# Shaping a nanobody against an ArsR/SmtB regulator

The target is a Cobetia transcription factor of the ArsR/SmtB family, a group known for metal-sensing repressors. The binding site lies mostly across helices and adjoining loops, mixing hydrophobic and polar side chains. All structures and binding effects described here are predicted, and none has been measured.

Target sequence: MTPLQVFKCLAEDTRLTVVQLLAQMEELCVCEFIWLLEQRAMPISQPKVSRHLAQLRDAGLLTSQRRGQWVHYRLAPDLPAWCHQILATLCQANAREVSRWVAWLETMPNRPVRCC

Starting nanobody: QVQLVESGGGLVQAGGSLRLSCAASGSSLNFLPKGWYRQAPGKERELVAAINIADSAKYADSVKGRFTISRDNAKNTVYLQMNSLKPEDTAVYYCNFGLGFFLSSSGDGFAYWGKGTPVTVSS

Modelled complex:
């Protein structure tokens, strides 16, 4: 993957939110992303979130694993060092918001059960 | 160049306590998730504890209630308070700073690793 491909992929609010959350969390499902975006007053349909997640995966930023009927996403384990540094700097620049988003997810009702 | 230096390991009697420290040098890594892994001889490396930007912590089941992870961003340092130590806790302990370190219990994602500090718990 090239830097231009990565920056083009991250030039969207939903995709940018997704990578910042996954930089702090082990893995997340579509319903967790939808729930968080609703808390942020940015409601989004499941097909639109799934399309964003597919774009991130196809760019090599995420991997996915199906567990039963649900797909779980995480940052790709083979990300180059420069990608790691970009994501780390992004989280540092947006630390207040990212910390708030992570804290909100910890309060999600039926979190593992709803996604799986 | 980033270097992680662990300290606080050593020999301790069962039921005792140790506090591990890990300081990062060379750059600020305050907003990376941080964690502690351990590896006993002949065993796979395993996650012990991890902490993220929101101070949300995760622990291995075998250490819950006995170990506490914490961080000090001003010192770019992560700590592991280990209480009620058991012989089964004997291992080399490694600190880790890296994005998505919750993705794998083996820590196979990109991360900065310390060289390890040995902990021995005698019965």
């Amino acid at each position: 993957m090239t830097p231009l491909q990565v920056f083009k992929c991250l030039a969207e609010d939903t995709r940018l939110t997704v990578v910042q959350l996954l930089a702090q969390m082990e893995e997340l499902c579509v319903c967790e992303f939808i729930w968080l975006l609703e808390q942020r007053a940015m409601p989004i349909s499941q097909p639109k979130v799934s399309r964003h997640l597919a774009q991130l995966r196809d760019a090599g930023l995420l991997t996915s694993q199906r567990r039963g009927q649900w797909v779980h996403y995480r940052l790709a384990p083979d990300l180059p060092a420069w990608c790691h540094q970009i994501l780390a700097t992004l989280c540092q620049a947006n630390a207040r918001e990212v910390s708030r988003w992570v804290a909100w997810l910890e309060t999600m009702p039926n979190r593992p059960v709803r996604c799986c | 160049q980033v270097q992680l230096v662990e300290s606080g390991g050593g020999l301790v009697q069962a039921g005792g306590s140790l506090r591990l420290s890990c300081a990062a040098s060379g750059s600020s890594l305050n907003f990376l998730p941080k964690g502690w892994y351990r590896q006993a001889p002949g065993k796979e490396r395993e996650l012990v504890a991890a902490i993220n930007i929101a101070d949300s912590a995760k622990y291995a089941d075998s250490v819950k209630g006995r170990f506490t992870i914490s961080r000090d961003n001003a010192k770019n340092t992560v700590y592991l308070q280990m209480n009620s130590l058991k012989p089964e806790d004997t291992a080399v302990y490694y600190c880790n700073f890296g994005l998505g370190f919750f993705l794998s219990s083996s820590g196979d994602g990109f991360a900065y690793w310390g060289k390890g500090t040995p902990v021995t718990v005698s019965s």

Numbering runs sequentially along each chain, without an antibody scheme. The binder starts with all three of its binding loops engaged. CDR1 and CDR2 hydrogen-bond to target Gln24, CDR2 also reaches target Glu26 and Glu106, and CDR3 lies against target Ala23 and the helix carrying His84. Each round applies one or more swaps to the baseline, the best design so far.

## Round 1

Q: What does Phe31Met do in the binder's CDR1?

A: It is predicted to be tolerated, and the baseline stays. Like phenylalanine, methionine rests against target Gln92 and Ala95 and keeps the backbone hydrogen bond to Gln24, suggesting the ring is dispensable. Binder Ile53 also picks up target Val102, and binder Leu99 target Leu75, without lifting the rank.

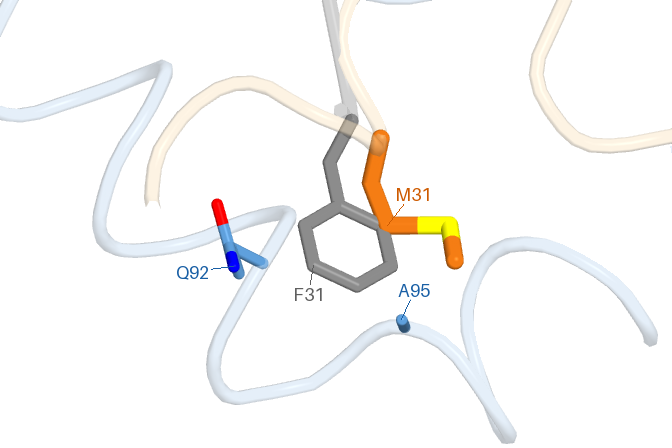
Phe31Met, with the old side chain in gray, the new one in orange, and target Gln92 and Ala95 in blue. Here and below, any dashes link polar atoms that lie close in one sampled model; some don't hold up in repeat predictions, and the text doesn't count them.

## Round 2

Q: How does Ala54Phe + Leu103Gln fare across CDR2 and CDR3?

A: It brings a large predicted loss and is dropped. Binder Ala54 sat against target Ser99 and Val102, while binder Leu103 had no stable partner. The variant cannot be placed reliably. A bulky ring may crowd the target helix, though this round alone cannot separate the swaps.

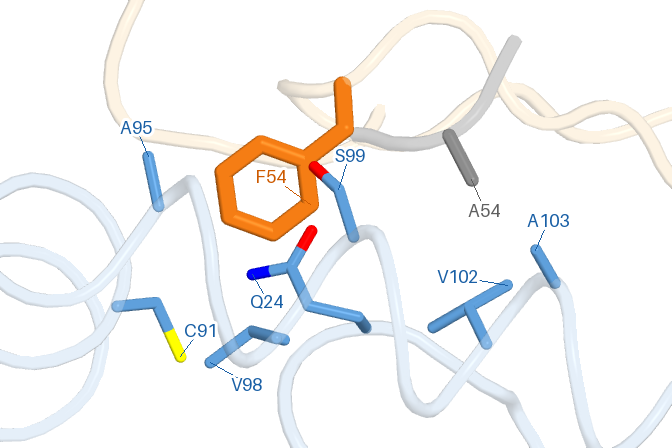
Ala54Phe, shown with target residues including Ser99, Val102 and Ala103.

## Round 3

Q: What follows from Leu103Pro in CDR3?

A: The design ranks lower and is set aside. Binder Leu103 had no lasting contact to lose, and the variant's position is uncertain, so contacts do not explain the result. Proline restricts the backbone and may favor a loop shape that suits this baseline poorly.

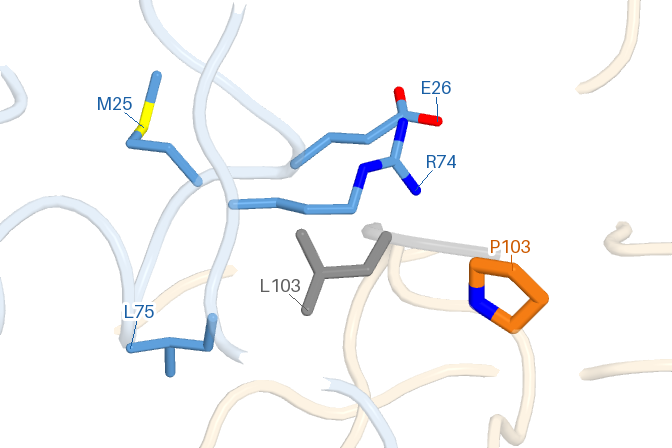
Leu103Pro laid onto the earlier design's pose, with target Met25, Glu26, Arg74 and Leu75.

## Round 4

Q: How does Phe110Leu in CDR3 compare?

A: It ranks about level and is not adopted. Binder Phe110 leaned on target His84. Leucine keeps that contact, adds a backbone hydrogen bond to it and reaches target Leu79. An aliphatic side chain apparently serves here about as well as an aromatic one.

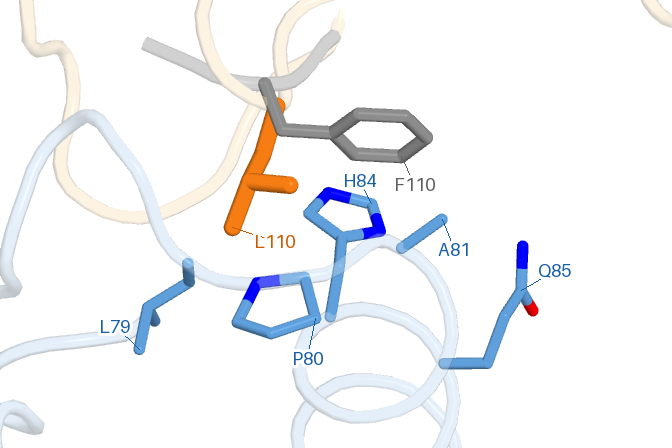
Phe110Leu, shown with target residues including Leu79 and His84.

## Round 5

Q: What does Gly109Asp change in CDR3?

A: Predicted affinity is about the same, so the baseline stands. Neither residue holds a contact with the target, which may be why the added charge matters little.

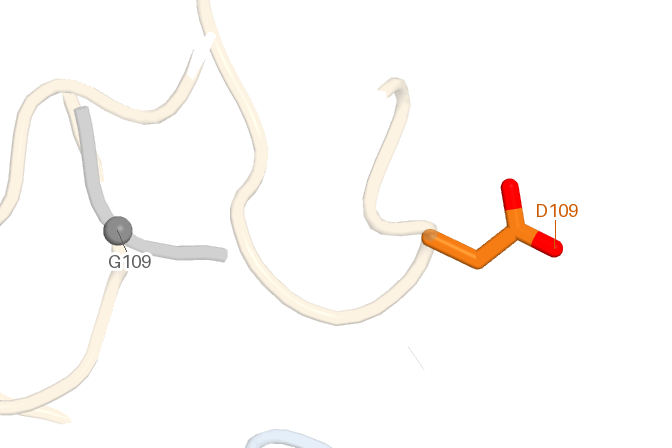
Gly109Asp, with the old binder laid onto the new pose and no target residue close enough to draw.

## Round 6

Q: What comes of Ala54Met + Tyr112Phe in CDR2 and CDR3?

A: The pair is predicted to bind worse and is discarded. Binder Ala54 touched target Ser99 and Val102, and binder Tyr112 hydrogen-bonded to target Gln85. The new contacts are uncertain. Methionine adds bulk and phenylalanine lacks tyrosine's hydroxyl, so either could contribute.

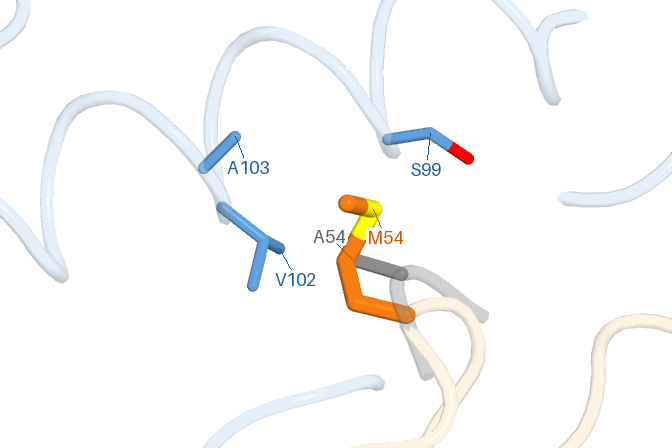
Ala54Met, shown with target Ser99, Val102 and Ala103.

## Round 7

Q: Where does Pro33Arg + Lys58Asn, in CDR1 and CDR2, rank?

A: It ranks alongside the baseline, which stays. Binder Pro33 rested on target Gln24, whereas arginine only grazes target Ala23, Gln24 and Glu26. At binder position 58, the salt bridge to target Glu26 becomes a hydrogen bond, and binder Leu99 loses target His84. These effects may be small or may offset each other.

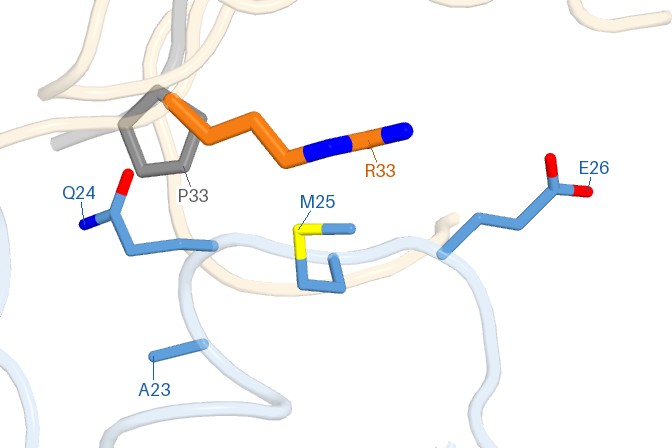
Pro33Arg, shown with target Ala23, Gln24, Met25 and Glu26.

## Round 8

Q: What does Leu103Gln do alone?

A: It is predicted to be tolerated, leaving the baseline unchanged. Glutamine brushes target Pro77, where leucine had no regular partner. This points to Ala54Phe, alone or in combination, as the source of the loss in round 2.

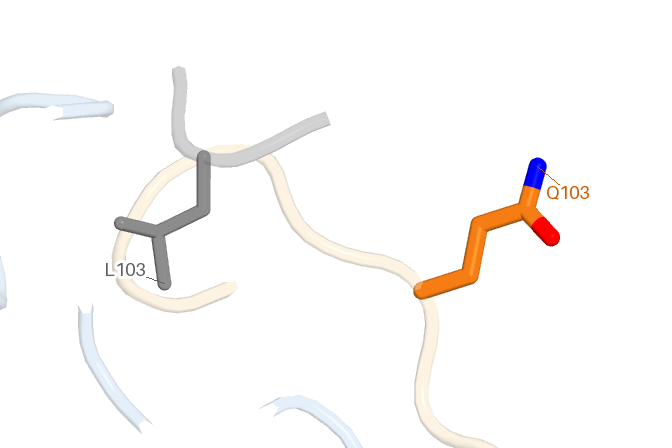
Leu103Gln, with the old binder laid onto the new pose and no target residue near enough to show.

## Round 9

Q: How does Ile53Val in CDR2 fare?

A: Predicted affinity is lower, so isoleucine stays. Binder Ile53 fitted against target Gln24, Ala95, Val98 and Ser99, with a backbone hydrogen bond to Gln24. The variant has no dependable placement. Valine is one carbon smaller and probably fills this space less well.

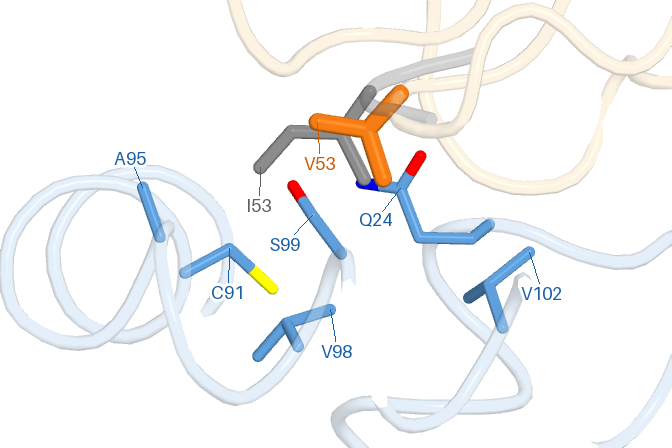
Ile53Val, shown with target residues including Gln24, Ala95, Val98 and Ser99.

## Round 10

Q: What happens with Leu99Met + Phe102Arg in CDR3?

A: The pair is predicted to be damaging and is dropped. Binder Leu99 nestled among target Ala23, His84, Leu87 and Ala88, while binder Phe102 had no persistent contact. How the variant docks is unclear. Methionine might fit that largely hydrophobic patch poorly, or arginine might disturb the loop.

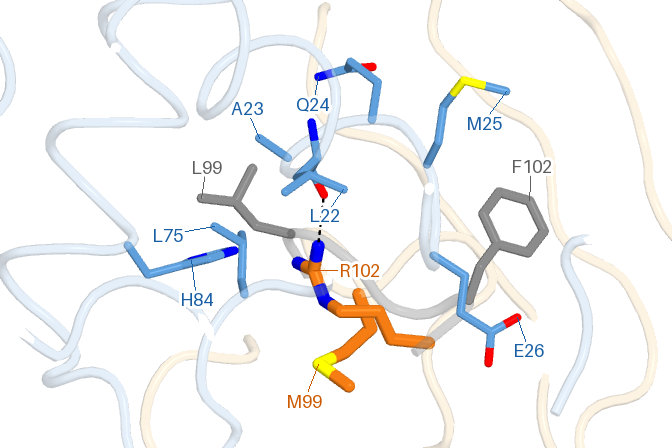
Leu99Met + Phe102Arg, shown with target residues including Ala23, Glu26, Leu75 and His84.

## Round 11

Q: How does Leu32Lys + Ile53Leu, in CDR1 and CDR2, compare?

A: It ranks far lower and is rejected. Binder Leu32 only skimmed target Ala88, while binder Ile53 lay between target Gln24 and the helix bearing Val98. No trustworthy arrangement emerges for the variant. The new charge, the shifted branch point at position 53, or both could be responsible.

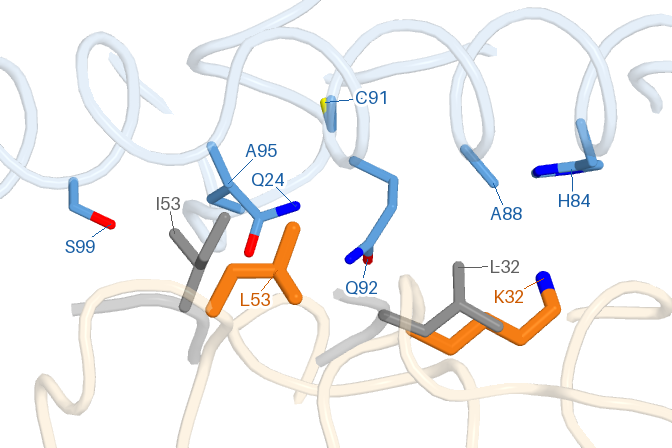
Leu32Lys + Ile53Leu, shown with target residues including Gln24, Ala88, Ala95 and Ser99.

## Round 12

Q: What does Pro33Val do in CDR1?

A: It gives a large predicted gain and becomes the baseline. Valine lies against target Gln24 as proline did, and binder Phe102 now meets target Arg74. The local contacts do not explain so large a change. Valine restores a backbone NH, but so did arginine in the level result of round 7, so its compact, branched shape may be what helps seat the loops.

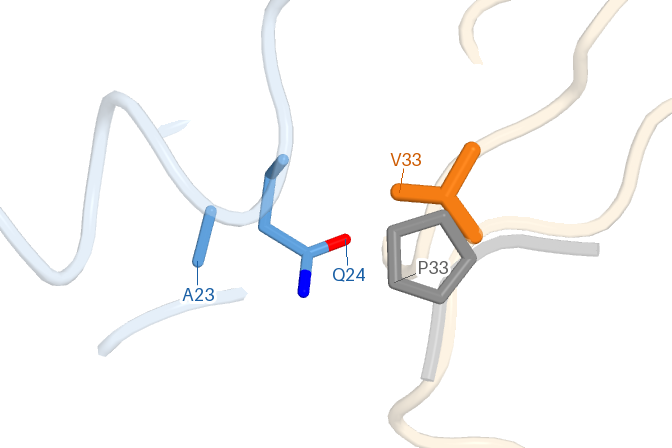
Pro33Val, shown with target Ala23 and Gln24.

## Round 13

Q: What is the effect of Ala111Gly in CDR3?

A: Predicted binding hardly moves, and the swap is not kept. Alanine had no consistent contact and glycine only grazes target His84, so the methyl group seems to matter little.

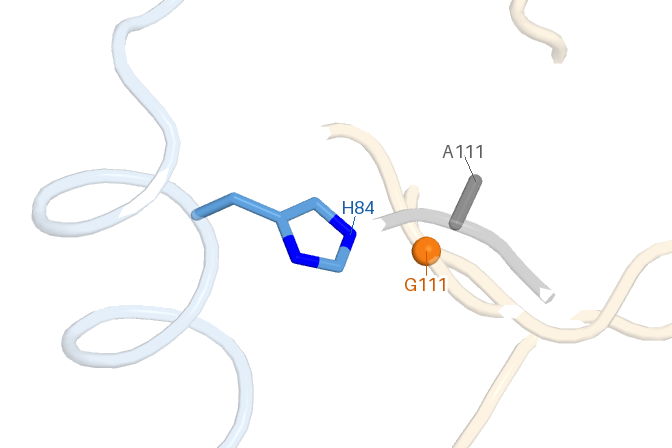
Ala111Gly, shown with target His84.

## Round 14

Q: How does Leu103Pro fare on the current baseline?

A: It is predicted to be advantageous and is carried forward. Proline settles against target Glu26, where leucine had no stable contact. The same swap ranked lower in round 3, and the two backgrounds differ only by Pro33Val. Binder Val33 may position CDR3 so that a stiffer backbone now suits the target.

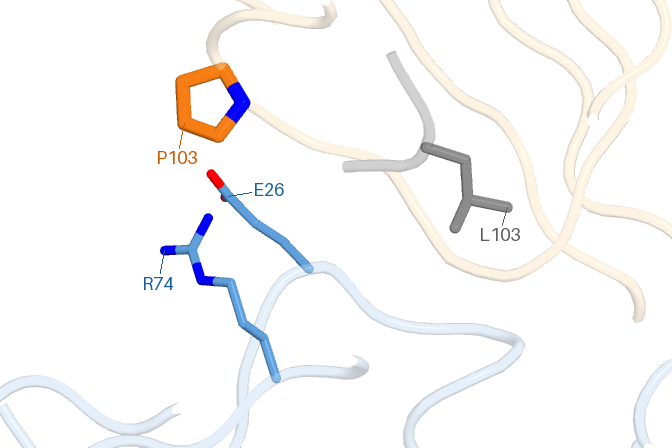
Leu103Pro, with the old binder laid onto the new pose and target Glu26 and Arg74 shown.

## Round 15

Q: What follows from Asn52Phe in CDR2?

A: Predicted affinity is far lower, and asparagine stays. Binder Asn52 lay against target Gln24 and hydrogen-bonded to its backbone. The variant finds no convincing placement. Phenylalanine's side chain cannot make that bond and is probably too large for the space.

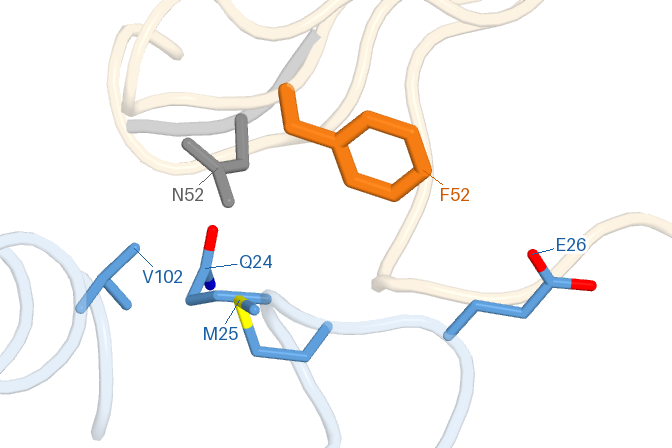
Asn52Phe, shown with target Gln24, Met25, Glu26 and Val102.

## Round 16

Q: Where does Ser28Asn + Ala111Gly, in CDR1 and CDR3, rank?

A: It ranks higher, and both swaps enter the baseline. Binder Asn28 lightly touches target Gln92, where serine had no regular contact. Binder position 111 brushes target His84 both before and after. Such faint contacts explain little. Ala111Gly was neutral in round 13, hinting at a role for Asn28, but that baseline lacked Pro103, so the credit remains unassigned.

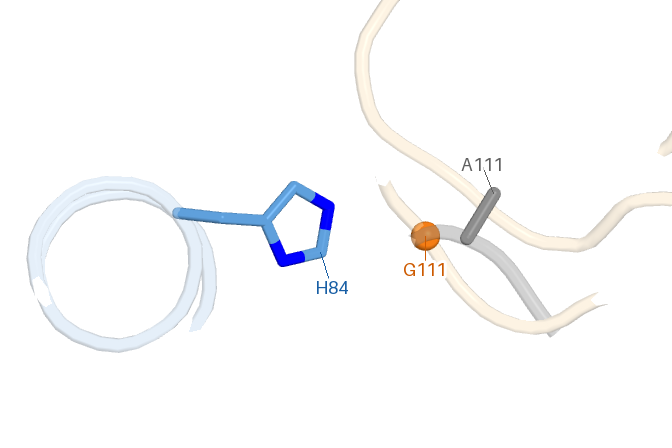
Ala111Gly, shown beside target His84.

## Round 17

Q: What comes of Ala57Thr + Asp108Gly in CDR2 and CDR3?

A: The pair is predicted to be tolerated but is not adopted. Binder position 57 has no lasting contact either way, and position 108 skims target Pro77 with or without its charge. Both appear peripheral.

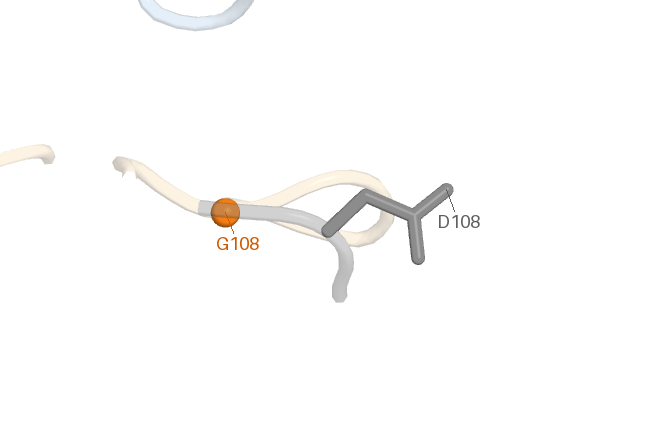
Asp108Gly, with the old binder laid onto the new pose and no target residue close enough to draw.

## Round 18

Q: What does Phe102Gly do in CDR3?

A: The variant is predicted to bind worse, so the baseline holds. Binder Phe102 covered target Arg74 and Leu75 on a strand, along with nearby Pro77. Glycine keeps none of this, and binder Pro103 loses target Glu26. The ring probably both supplies contact surface and steadies its neighbor.

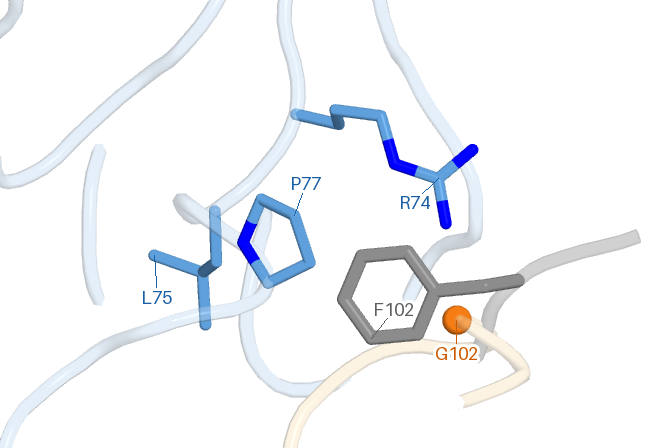
Phe102Gly, shown with target Arg74, Leu75 and Pro77.

## The resulting design

The best design comes from round 16 and carries Ser28Asn + Pro33Val + Leu103Pro + Ala111Gly. It ranks far higher than the start, and its interface is predicted with confidence.

Final nanobody: QVQLVESGGGLVQAGGSLRLSCAASGSNLNFLVKGWYRQAPGKERELVAAINIADSAKYADSVKGRFTISRDNAKNTVYLQMNSLKPEDTAVYYCNFGLGFFPSSSGDGFGYWGKGTPVTVSS

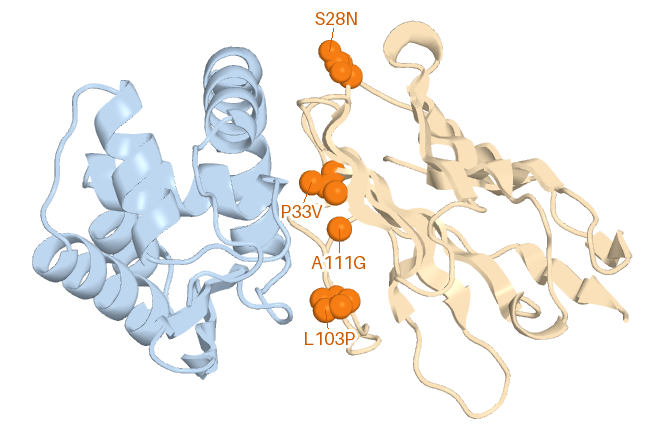
The whole final complex, with the target in pale blue, the binder in pale orange and the side chains that differ from the start as orange spheres.

## What this target wants from a binder

The predictions favor a close fit around target Gln24. The binder's backbone hydrogen-bonds to it at Phe31 and Ile53, while the small polar side chain of binder Asn52 bonds to its backbone. Beside it, the preferred binder side chains are a compact, branched valine at 33 and isoleucine at 53. Binder Ser56 and Lys58 add polar links to target Glu106 and Glu26, respectively, though the salt bridge may be replaceable.

In CDR3, the favored design is largely hydrophobic where it meets the target. Binder Leu99 occupies the patch around target Leu87, and binder Gly100 bonds backbone to backbone with target Ala23. Binder Phe101 covers target Met25 and Glu26, and binder Phe102 lies over the strand at target Arg74 and Leu75. Binder position 110 accepts phenylalanine or leucine, while proline at 103 is favored only with Val33 in place.

The predictions argue against an aromatic ring at binder position 52, a shorter side chain at 53, removal of the side chain at 102 and, less directly, bulk at 54. Swaps at binder positions 32, 99 and 112 appeared only in lower-ranking pairs, so their individual needs remain open.